# Substitutions in a minibinder against barnase inhibitor

The target is a bacterial barnase inhibitor.

Target sequence: MTIILHFLRYIGRITMLTFTIDLTTVHSYFGLHEHLKEVFSLPDWYGRNMDALWDMLHCAFDEPATIEVIGVNGVRKDLKDVVRRLQLVLSYLEEEDGVLISYVRS

Starting binder sequence: SDLEEFLRLLEEFIENADSMSLEELRRLKEQVKQAALRMKASGAPREILIAVISLYKAVHNAVKEKQ

The predicted pose of the binder on its target:
């Protein structure tokens, strides 16, 4: 039995989670966290800070998952620091949980 | 081709994962990531993206087991 056929049979029962963070729609700190709440279907009591985001997402995905981030370079100047903190959280998800993070230039 | 690279990385992992060092597994994880990013950028079919991102997660899990 070829190794590739064995792997394909294994993944045939796996779904993939896909999340898109579109920063081109974000114009405030509050707007950022409302967007994240929507993207990840977070509960109404979500704490709306980066530590809370980590707590909600860390170990949350048993399936293969990817997060695509659009528009990092175009965010308002006053949001650049919080977006940098978002990028750090995403880097920890990749390193600790194997979530594949991609950045799309806009 | 990107598909040929994916199949090579898949075969390397399936045949060798148990004998690979932590450093080798981390290198493989990065190689799979780059293949996935290229495939995504080129509009690869969703089934192919599922396969390469699933390999990424599997290699990640192997990294965690060796830590």
């Amino acid at each position: 039995m070829t190794i590739i056929l064995h792997f394909l049979r294994y993944i045939g029962r796996i779904t993939m989670l896909t999340f898109t963070i579109d920063l081109t729609t974000v114009h405030s700190y509050f707007g950022l966290h409302e967007h994240l709440k929507e993207v990840f279907s977070l509960p109404d009591w979500y704490g709306r800070n980066m530590d809370a985001l980590w707590d909600m997402l860390h170990c949350a995905f048993d399936e293969p998952a990817t997060i695509e981030v659009i528009g990092v370079n175009g965010v308002r100047k006053d949001l650049k620091d919080v977006v940098r903190r978002l990028q750090l959280v995403l880097s920890y998800l990749e390193e600790e949980d194997g979530v594949l993070i991609s950045y799309v230039r806009s | 081709s990107d598909l040929e690279e994916f199949l090579r990385l898949l075969e390397e992992f399936i045949e060798n994962a148990d004998s690979m060092s932590l450093e080798e597994l981390r290198r493989l994880k990065e190689q799979v990531k780059q293949a996935a990013l290229r495939m995504k950028a080129s509009g690869a079919p969703r089934e192919i993206l599922i396969a390469v991102i699933s390999l990424y997660k599997a290699v990640h899990n192997a990294v965690k087991e060796k830590q």

Every structure and binding change here is a computational prediction, not a measurement.

## 1. Q67K

Put simply, Q67K is predicted to make the binder stick less tightly than the starting design, which is the first reference. Q67, at the binder's C-terminal tip, only grazes target E95. Lysine could in principle pair with that glutamate, but K67 finds no lasting partner. So small a change in contacts does not explain the loss.

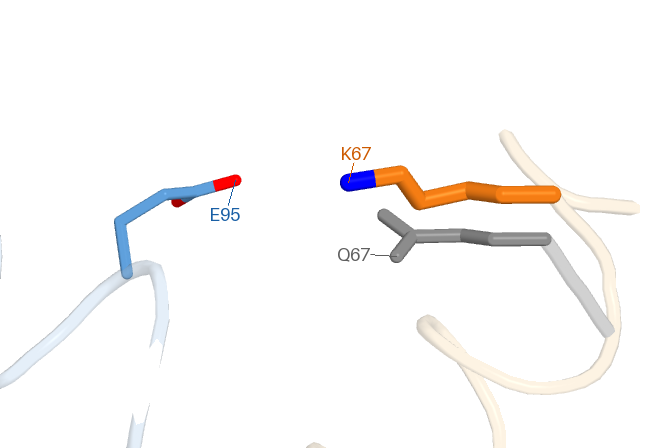
Q67K beside target E95, with the old side chain in gray, the new one in orange and target residues in blue. Throughout, dashed lines are the polar contacts of just the one model drawn; only those that persist from model to model count as bonds in the text.

## 2. L7K, K33R and A36L

If you make L7K, K33R and A36L in this binder, predicted binding drops sharply. On helix 1, K7 rests against target I4, which L7 only brushed. On helix 2, R33 keeps the lysine's salt bridge to target E94 and reaches target L100 and the I101 backbone, while L36 presses against L100.

Elsewhere, binder K29 loses its hydrogen bond to the target E94 backbone, and binder I50 leaves target M16. A charge beside hydrophobic I4 or extra bulk at position 36 may be costly, but the mutant isolates neither.

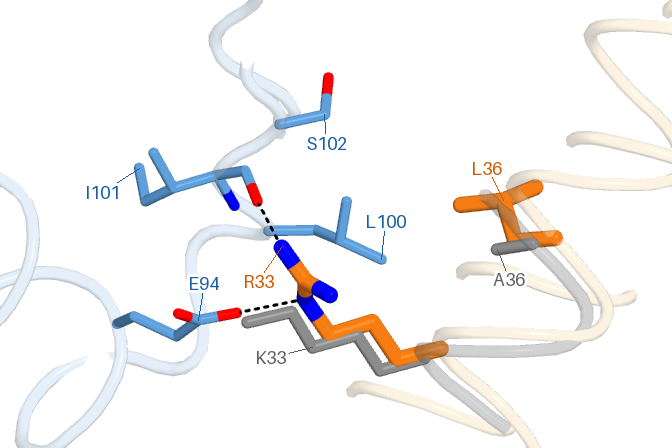
K33R and A36L with target E94, L100, I101 and S102.

## 3. H60S

Predicted binding verdict for H60S: worsened. H60, on binder helix 3, lies against target E96, D97 and G98, where a helix runs into a loop, and hydrogen-bonds to the backbone of E96 and G98. Serine only skims target E94 and G98, and binder K64 loses its salt bridge to target E96. Serine is probably too small to cover this patch.

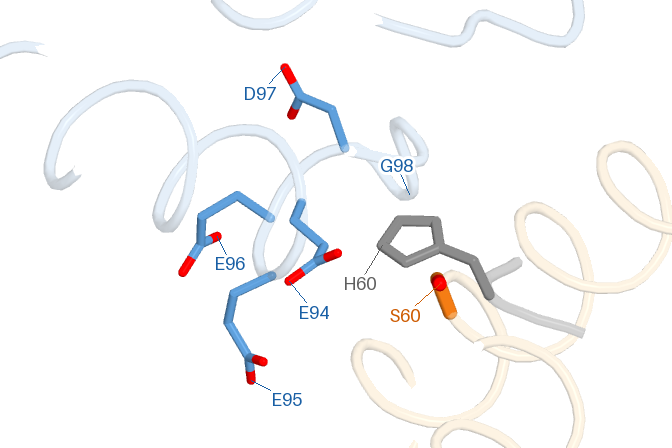
H60S with target residues E94 to G98.

## 4. E15Y and K29R

Put simply, E15Y with K29R makes the binder hold the target less tightly in the model. On helix 1, E15 has no regular partner, whereas Y15 leans on target I3. On helix 2, R29 trades the lysine's hydrogen bond to the target E94 backbone for a salt bridge with target E95. Both new contacts look chemically reasonable, so the cause of the decline is unclear.

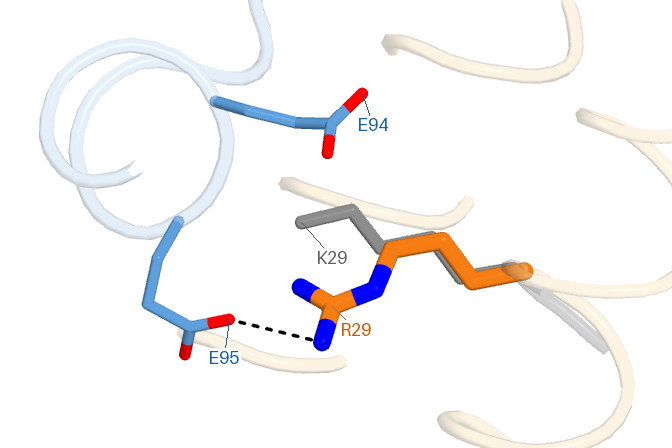
K29R with target E94 and E95.

## 5. A36V and L49D

If you make A36V and L49D, computed binding goes down. V36 fits against target L100 more closely than alanine does. D49, on helix 3, has only glancing contact with target M16, like the leucine before it, and binder K40 loses its salt bridge to target E68. Aspartate is a poor match for methionine, and both new residues favor helices less than the old ones, so either could contribute.

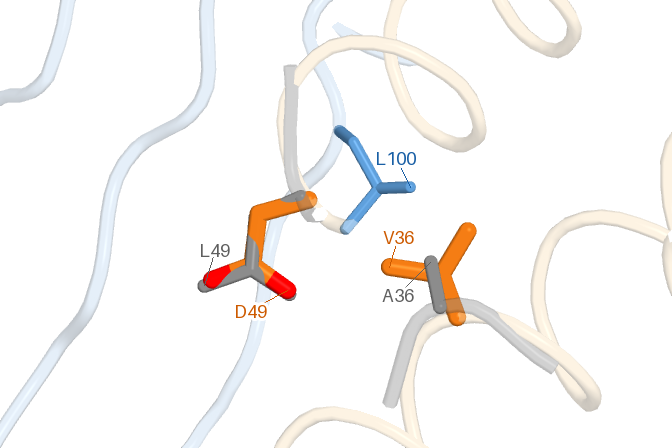
A36V and L49D with target L100.

## 6. H60G

Predicted binding verdict for H60G: much worsened. Glycine keeps none of the histidine's contacts with target E96, D97 and G98. Binder K64 again loses its salt bridge to target E96, and binder I53 comes off target M16. The drop is larger than with serine, plausibly because glycine leaves the patch bare and also makes helix 3 more flexible.

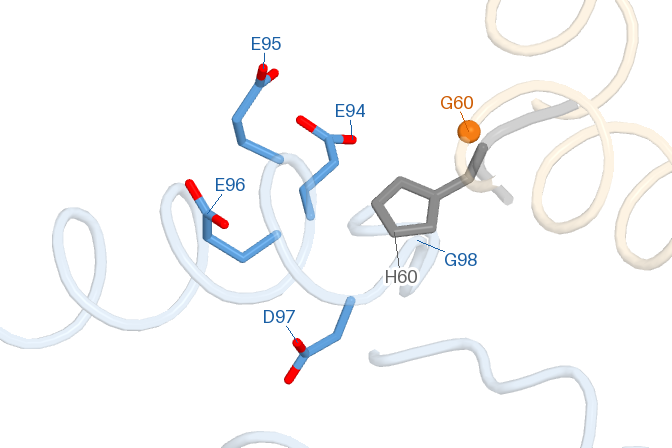
H60G with target residues E94 to G98.

## 7. K29Y and I53N

Put simply, K29Y with I53N is expected to make the binder stick far less tightly. The model cannot place this mutant reliably, so its contacts are unknown. In the reference, K29 hydrogen-bonds to the target E94 backbone, and I53, on helix 3, nestles among target M16, P64 and T66. Polar asparagine seems ill suited to that largely nonpolar site, though the tyrosine may share the blame.

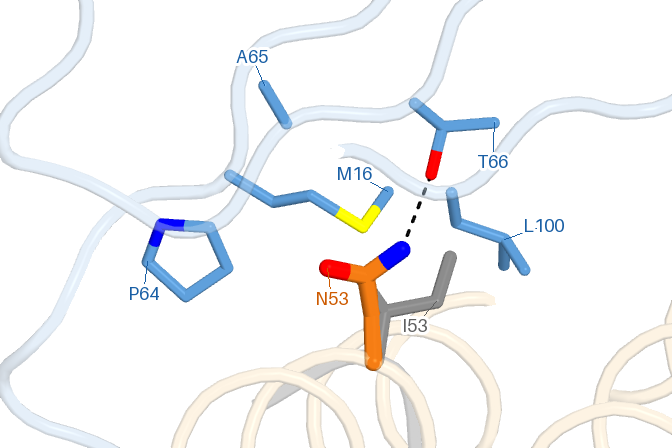
I53N with target M16, P64, A65, T66 and L100.

## 8. I14L, I53L and Y56R

If you make I14L, I53L and Y56R, predicted binding falls steeply, and again no trustworthy arrangement of the complex emerges. In the reference, binder I14 meets target I3 and F7, I53 sits among target M16, P64 and T66, and Y56, on helix 3, covers target E94, G98 and L100. The leucines alter only shape, whereas arginine replaces an aromatic ring with a flexible, charged chain. That makes Y56R a natural suspect, without singling it out.

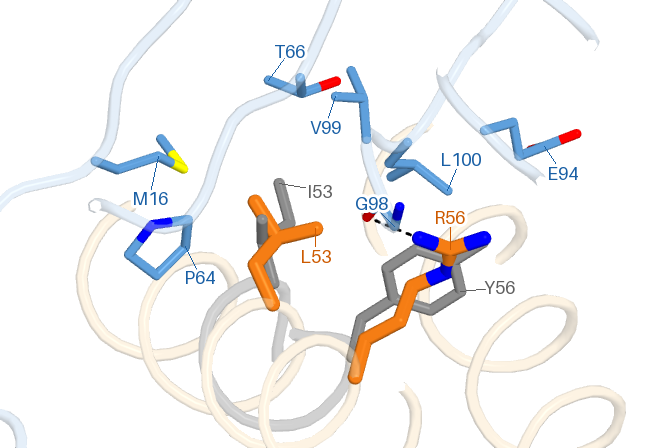
Y56R and I53L with target M16, P64, T66, E94, G98, V99 and L100.

## 9. L10N and E11Q

Predicted binding verdict for L10N with E11Q: worsened. L10, on binder helix 1, lies against I4 and F7 of the target's N-terminal helix, and N10 keeps neither contact. Binder position 11 has no persistent partner as glutamate or glutamine. The likeliest cause is the loss of a hydrophobic side chain from a hydrophobic surface.

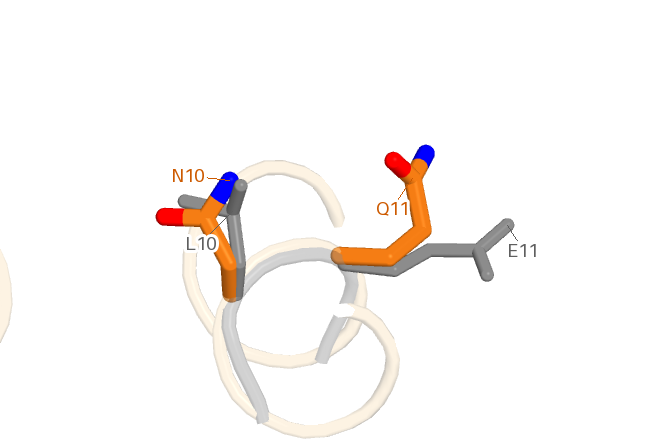
L10N and E11Q, with the old binder laid onto the new pose and no target residue near enough to draw.

## 10. I50L

Put simply, I50L leaves the binder sticking about as before in the model. On helix 3, leucine preserves the isoleucine's contact with target M16 and adds target I11. Binder F6 and L10 also pick up target F7 and I3, respectively. The site appears to accept either isomer, and the extra contacts bring no clear gain. The starting design remains the reference.

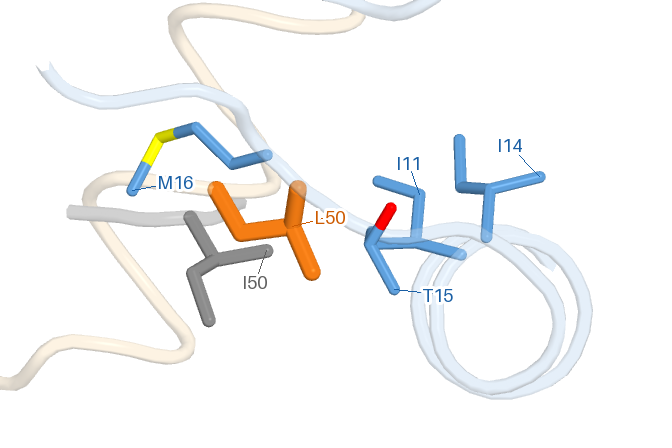
I50L with target I11, I14, T15 and M16.

## 11. K33R and S54T

If you make K33R and S54T, predicted binding goes up. S54, on helix 3, only brushes target I11, I14 and P64, while T54 settles against target F7, I11 and P64. Its added methyl group plausibly fills a small hydrophobic gap. R33 gives up the lysine's salt bridge to target E94 and is only loosely in touch with E94 and L100, although binder A36 and L37 now meet L100.

The contacts point toward threonine, but neither substitution is tested alone. Both carry forward into the new reference.

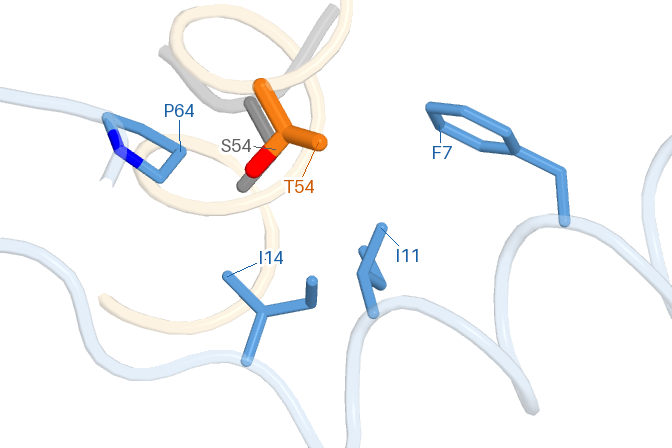
S54T with target F7, I11, I14 and P64.

## 12. L10I, I14M and R46D

Predicted binding verdict for L10I, I14M and R46D: roughly steady. Binder I10 holds target I4 and F7 as leucine does. M14 reaches target I3 and F7, where the reference's isoleucine meets only I3. On helix 3, D46 loses the arginine's faint contact with target M16 and T18. Helix 1 seems to tolerate hydrophobic exchanges, though opposing effects could cancel. The reference is unchanged.

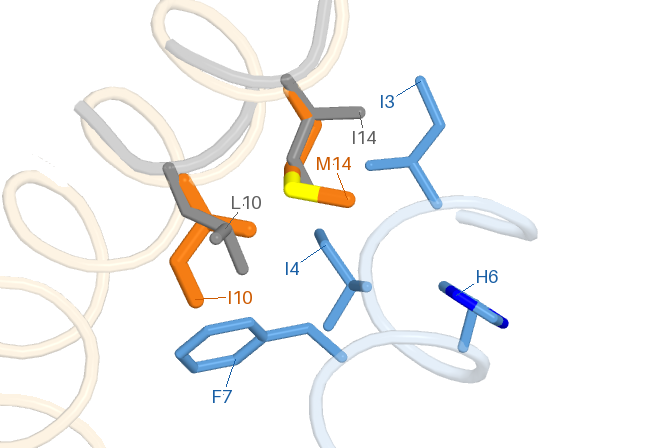
L10I and I14M with target I3, I4, H6 and F7.

## 13. Y56F

Put simply, Y56F is predicted to make the binder stick more tightly. Y56 covers target G98 and L100, and F56 covers these along with target E94. Binder R33 forms a salt bridge with E94, and binder K29 hydrogen-bonds to its backbone.

The only chemical difference is a hydroxyl group. Burying one costs contact with water, so removing it may let the ring and its neighbors sit more comfortably. This mutant becomes the reference.

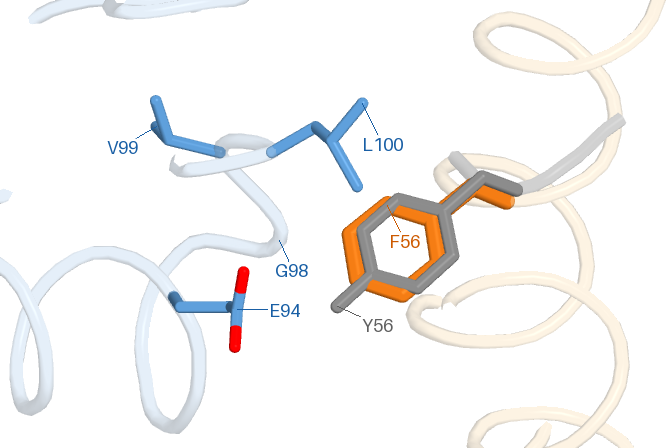
Y56F with target E94, G98, V99 and L100.

## 14. E11D and F56Y

If you make E11D and F56Y, modelled binding goes down. Binder position 11 has no stable contact with either acid. Tyrosine at 56 keeps target G98 and L100 but loses E94, and binder K29 and K57 lose their hydrogen bonds to the backbone of target E94 and F61, respectively. The result mirrors mutant 13 and supports a preference for phenylalanine, although E11D may contribute.

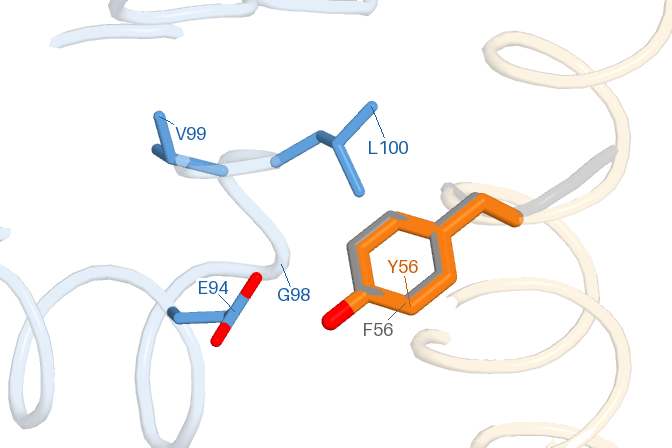
F56Y with target E94, G98, V99 and L100.

## 15. E11D, H60F and K64F

Predicted binding verdict for E11D, H60F and K64F: much worsened. The model is unsure where this mutant sits, so only the old contacts can be described. Binder E11 has no consistent partner, H60 engages target E96 to G98, and K64, late in helix 3, forms a salt bridge with target E96. Bulky nonpolar rings may fit this acidic edge poorly, but their separate effects are unknown.

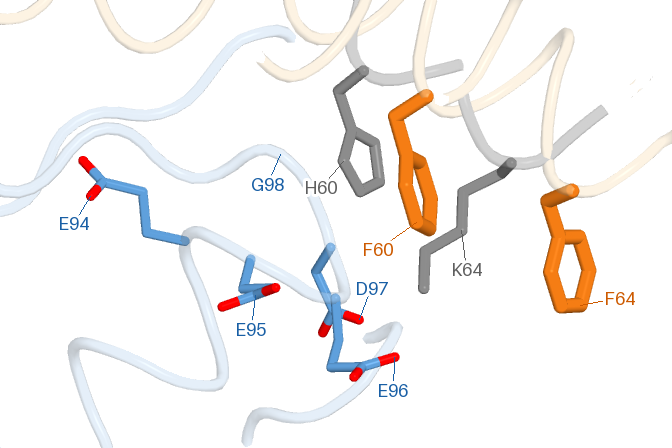
H60F and K64F with target residues E94 to G98.

## 16. F56Y and H60Q

Put simply, F56Y with H60Q is predicted to loosen the binder's grip greatly. Y56 gains a hydrogen bond to the target E94 backbone but leaves target L100. Q60 stays against target E96 and G98, lets go of D97, and hydrogen-bonds to the backbone of E95 and E96. Binder I53 shifts from target M16 toward P64.

The new hydrogen bonds apparently do not make up for the disturbed packing. The drop exceeds that of mutant 14, which hints that glutamine adds a cost of its own.

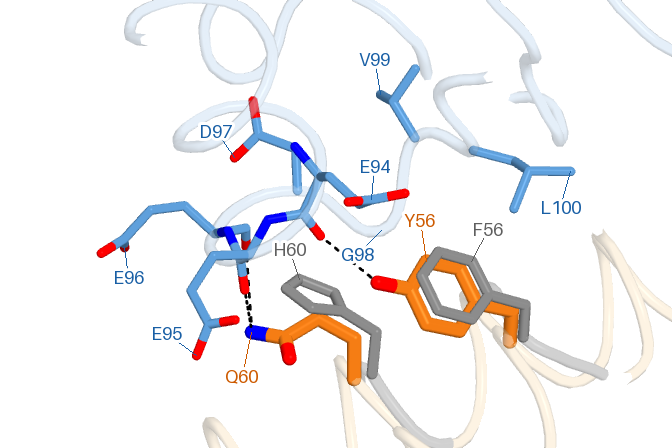
H60Q and F56Y with target residues E94 to L100.

## 17. I14L, I50T and H60V

If you make I14L, I50T and H60V, computed binding goes up. Binder L14 adds target F7 to the isoleucine's contact with I3. T50 keeps target I11 and M16 and also reaches target I14. V60 gives up the histidine's hydrogen bonds and rests on target G98 alone. Elsewhere, binder R46 engages target M16 and its backbone, and binder K29 switches to a salt bridge with target E95.

Histidine's hydrogen bonds are therefore dispensable in this combination. Valine may offer a compact nonpolar cover for G98 that serine and glycine cannot, but no substitution can be credited individually. All three enter the reference.

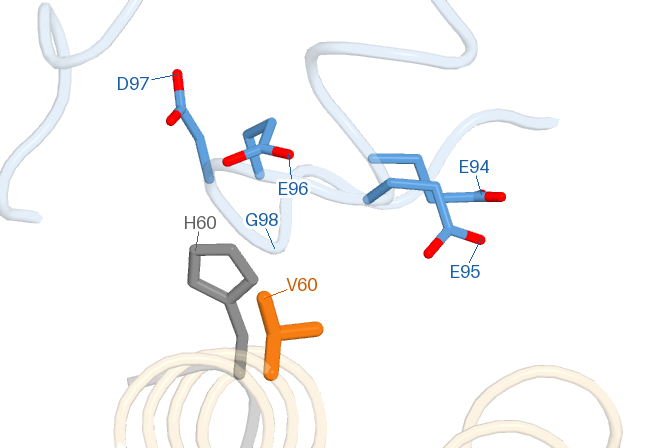
H60V with target residues E94 to G98.

## 18. L55A and F56W

Predicted binding verdict for L55A with F56W: much worsened. On helix 3, A55 sits against target F7, which leucine only grazes. W56 retains target E94, G98 and L100 and adds a hydrogen bond to the G98 backbone. These contacts do not account for the drop. Tryptophan may be too large for the site, or losing leucine may weaken the binder's own packing.

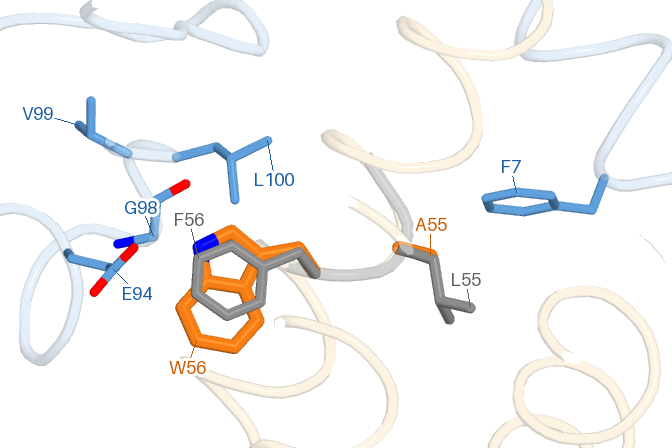
F56W and L55A with target F7, E94, G98, V99 and L100.

## The final design and what the target wants

The best design is mutant 17, which carries I14L, K33R, I50T, S54T, Y56F and H60V. It is predicted to bind far better than the starting design, and its interface is modelled with confidence.

Final binder sequence: SDLEEFLRLLEEFLENADSMSLEELRRLKEQVRQAALRMKASGAPREILTAVITLFKAVVNAVKEKQ

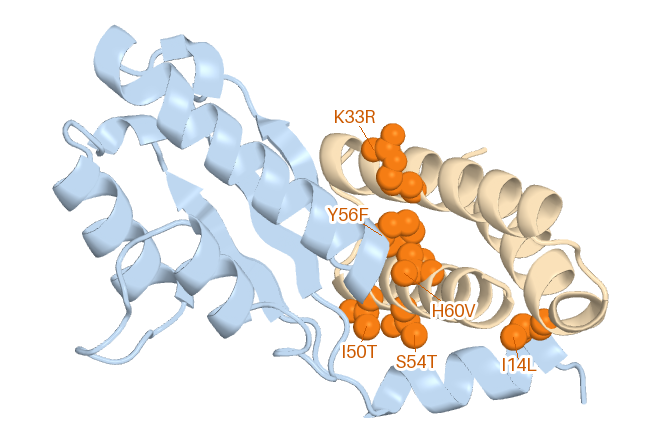
The whole final complex, with the target in pale blue, the binder in pale orange and side chains that differ from the start as orange spheres.

The predictions favor a largely nonpolar face centered on binder helix 3. The clearest preference is phenylalanine at 56, over target E94, G98 and L100. Tyrosine does worse there, and mutants containing arginine or tryptophan do far worse. Isoleucine at 53, among target M16, P64, T66 and L100, is worth keeping, though it is only ever replaced alongside other residues. Threonine at 54 appears to suit target F7 and I11, while position 50, near target M16, accepts isoleucine, leucine or threonine.

At binder position 60, over target G98, the predictions favor histidine or, in the final combination, valine. Serine and glycine weaken predicted binding on their own, and glutamine and phenylalanine appear only in much weaker combinations.

On helix 1, binder positions 10 and 14 are best kept hydrophobic to meet target I3, I4 and F7. On helix 2, binder A36 and L37 meet target L100, and both mutants that enlarge position 36 lose ground. Around the edge, binder K29, R33, K40 and K64 face target E95, E94, E68 and E96, respectively, which suggests keeping positive charge there.

Overall, the predictions favor close fit over added bulk or extra hydrogen bonds, and they argue against asparagine or charged side chains at the central hydrophobic positions.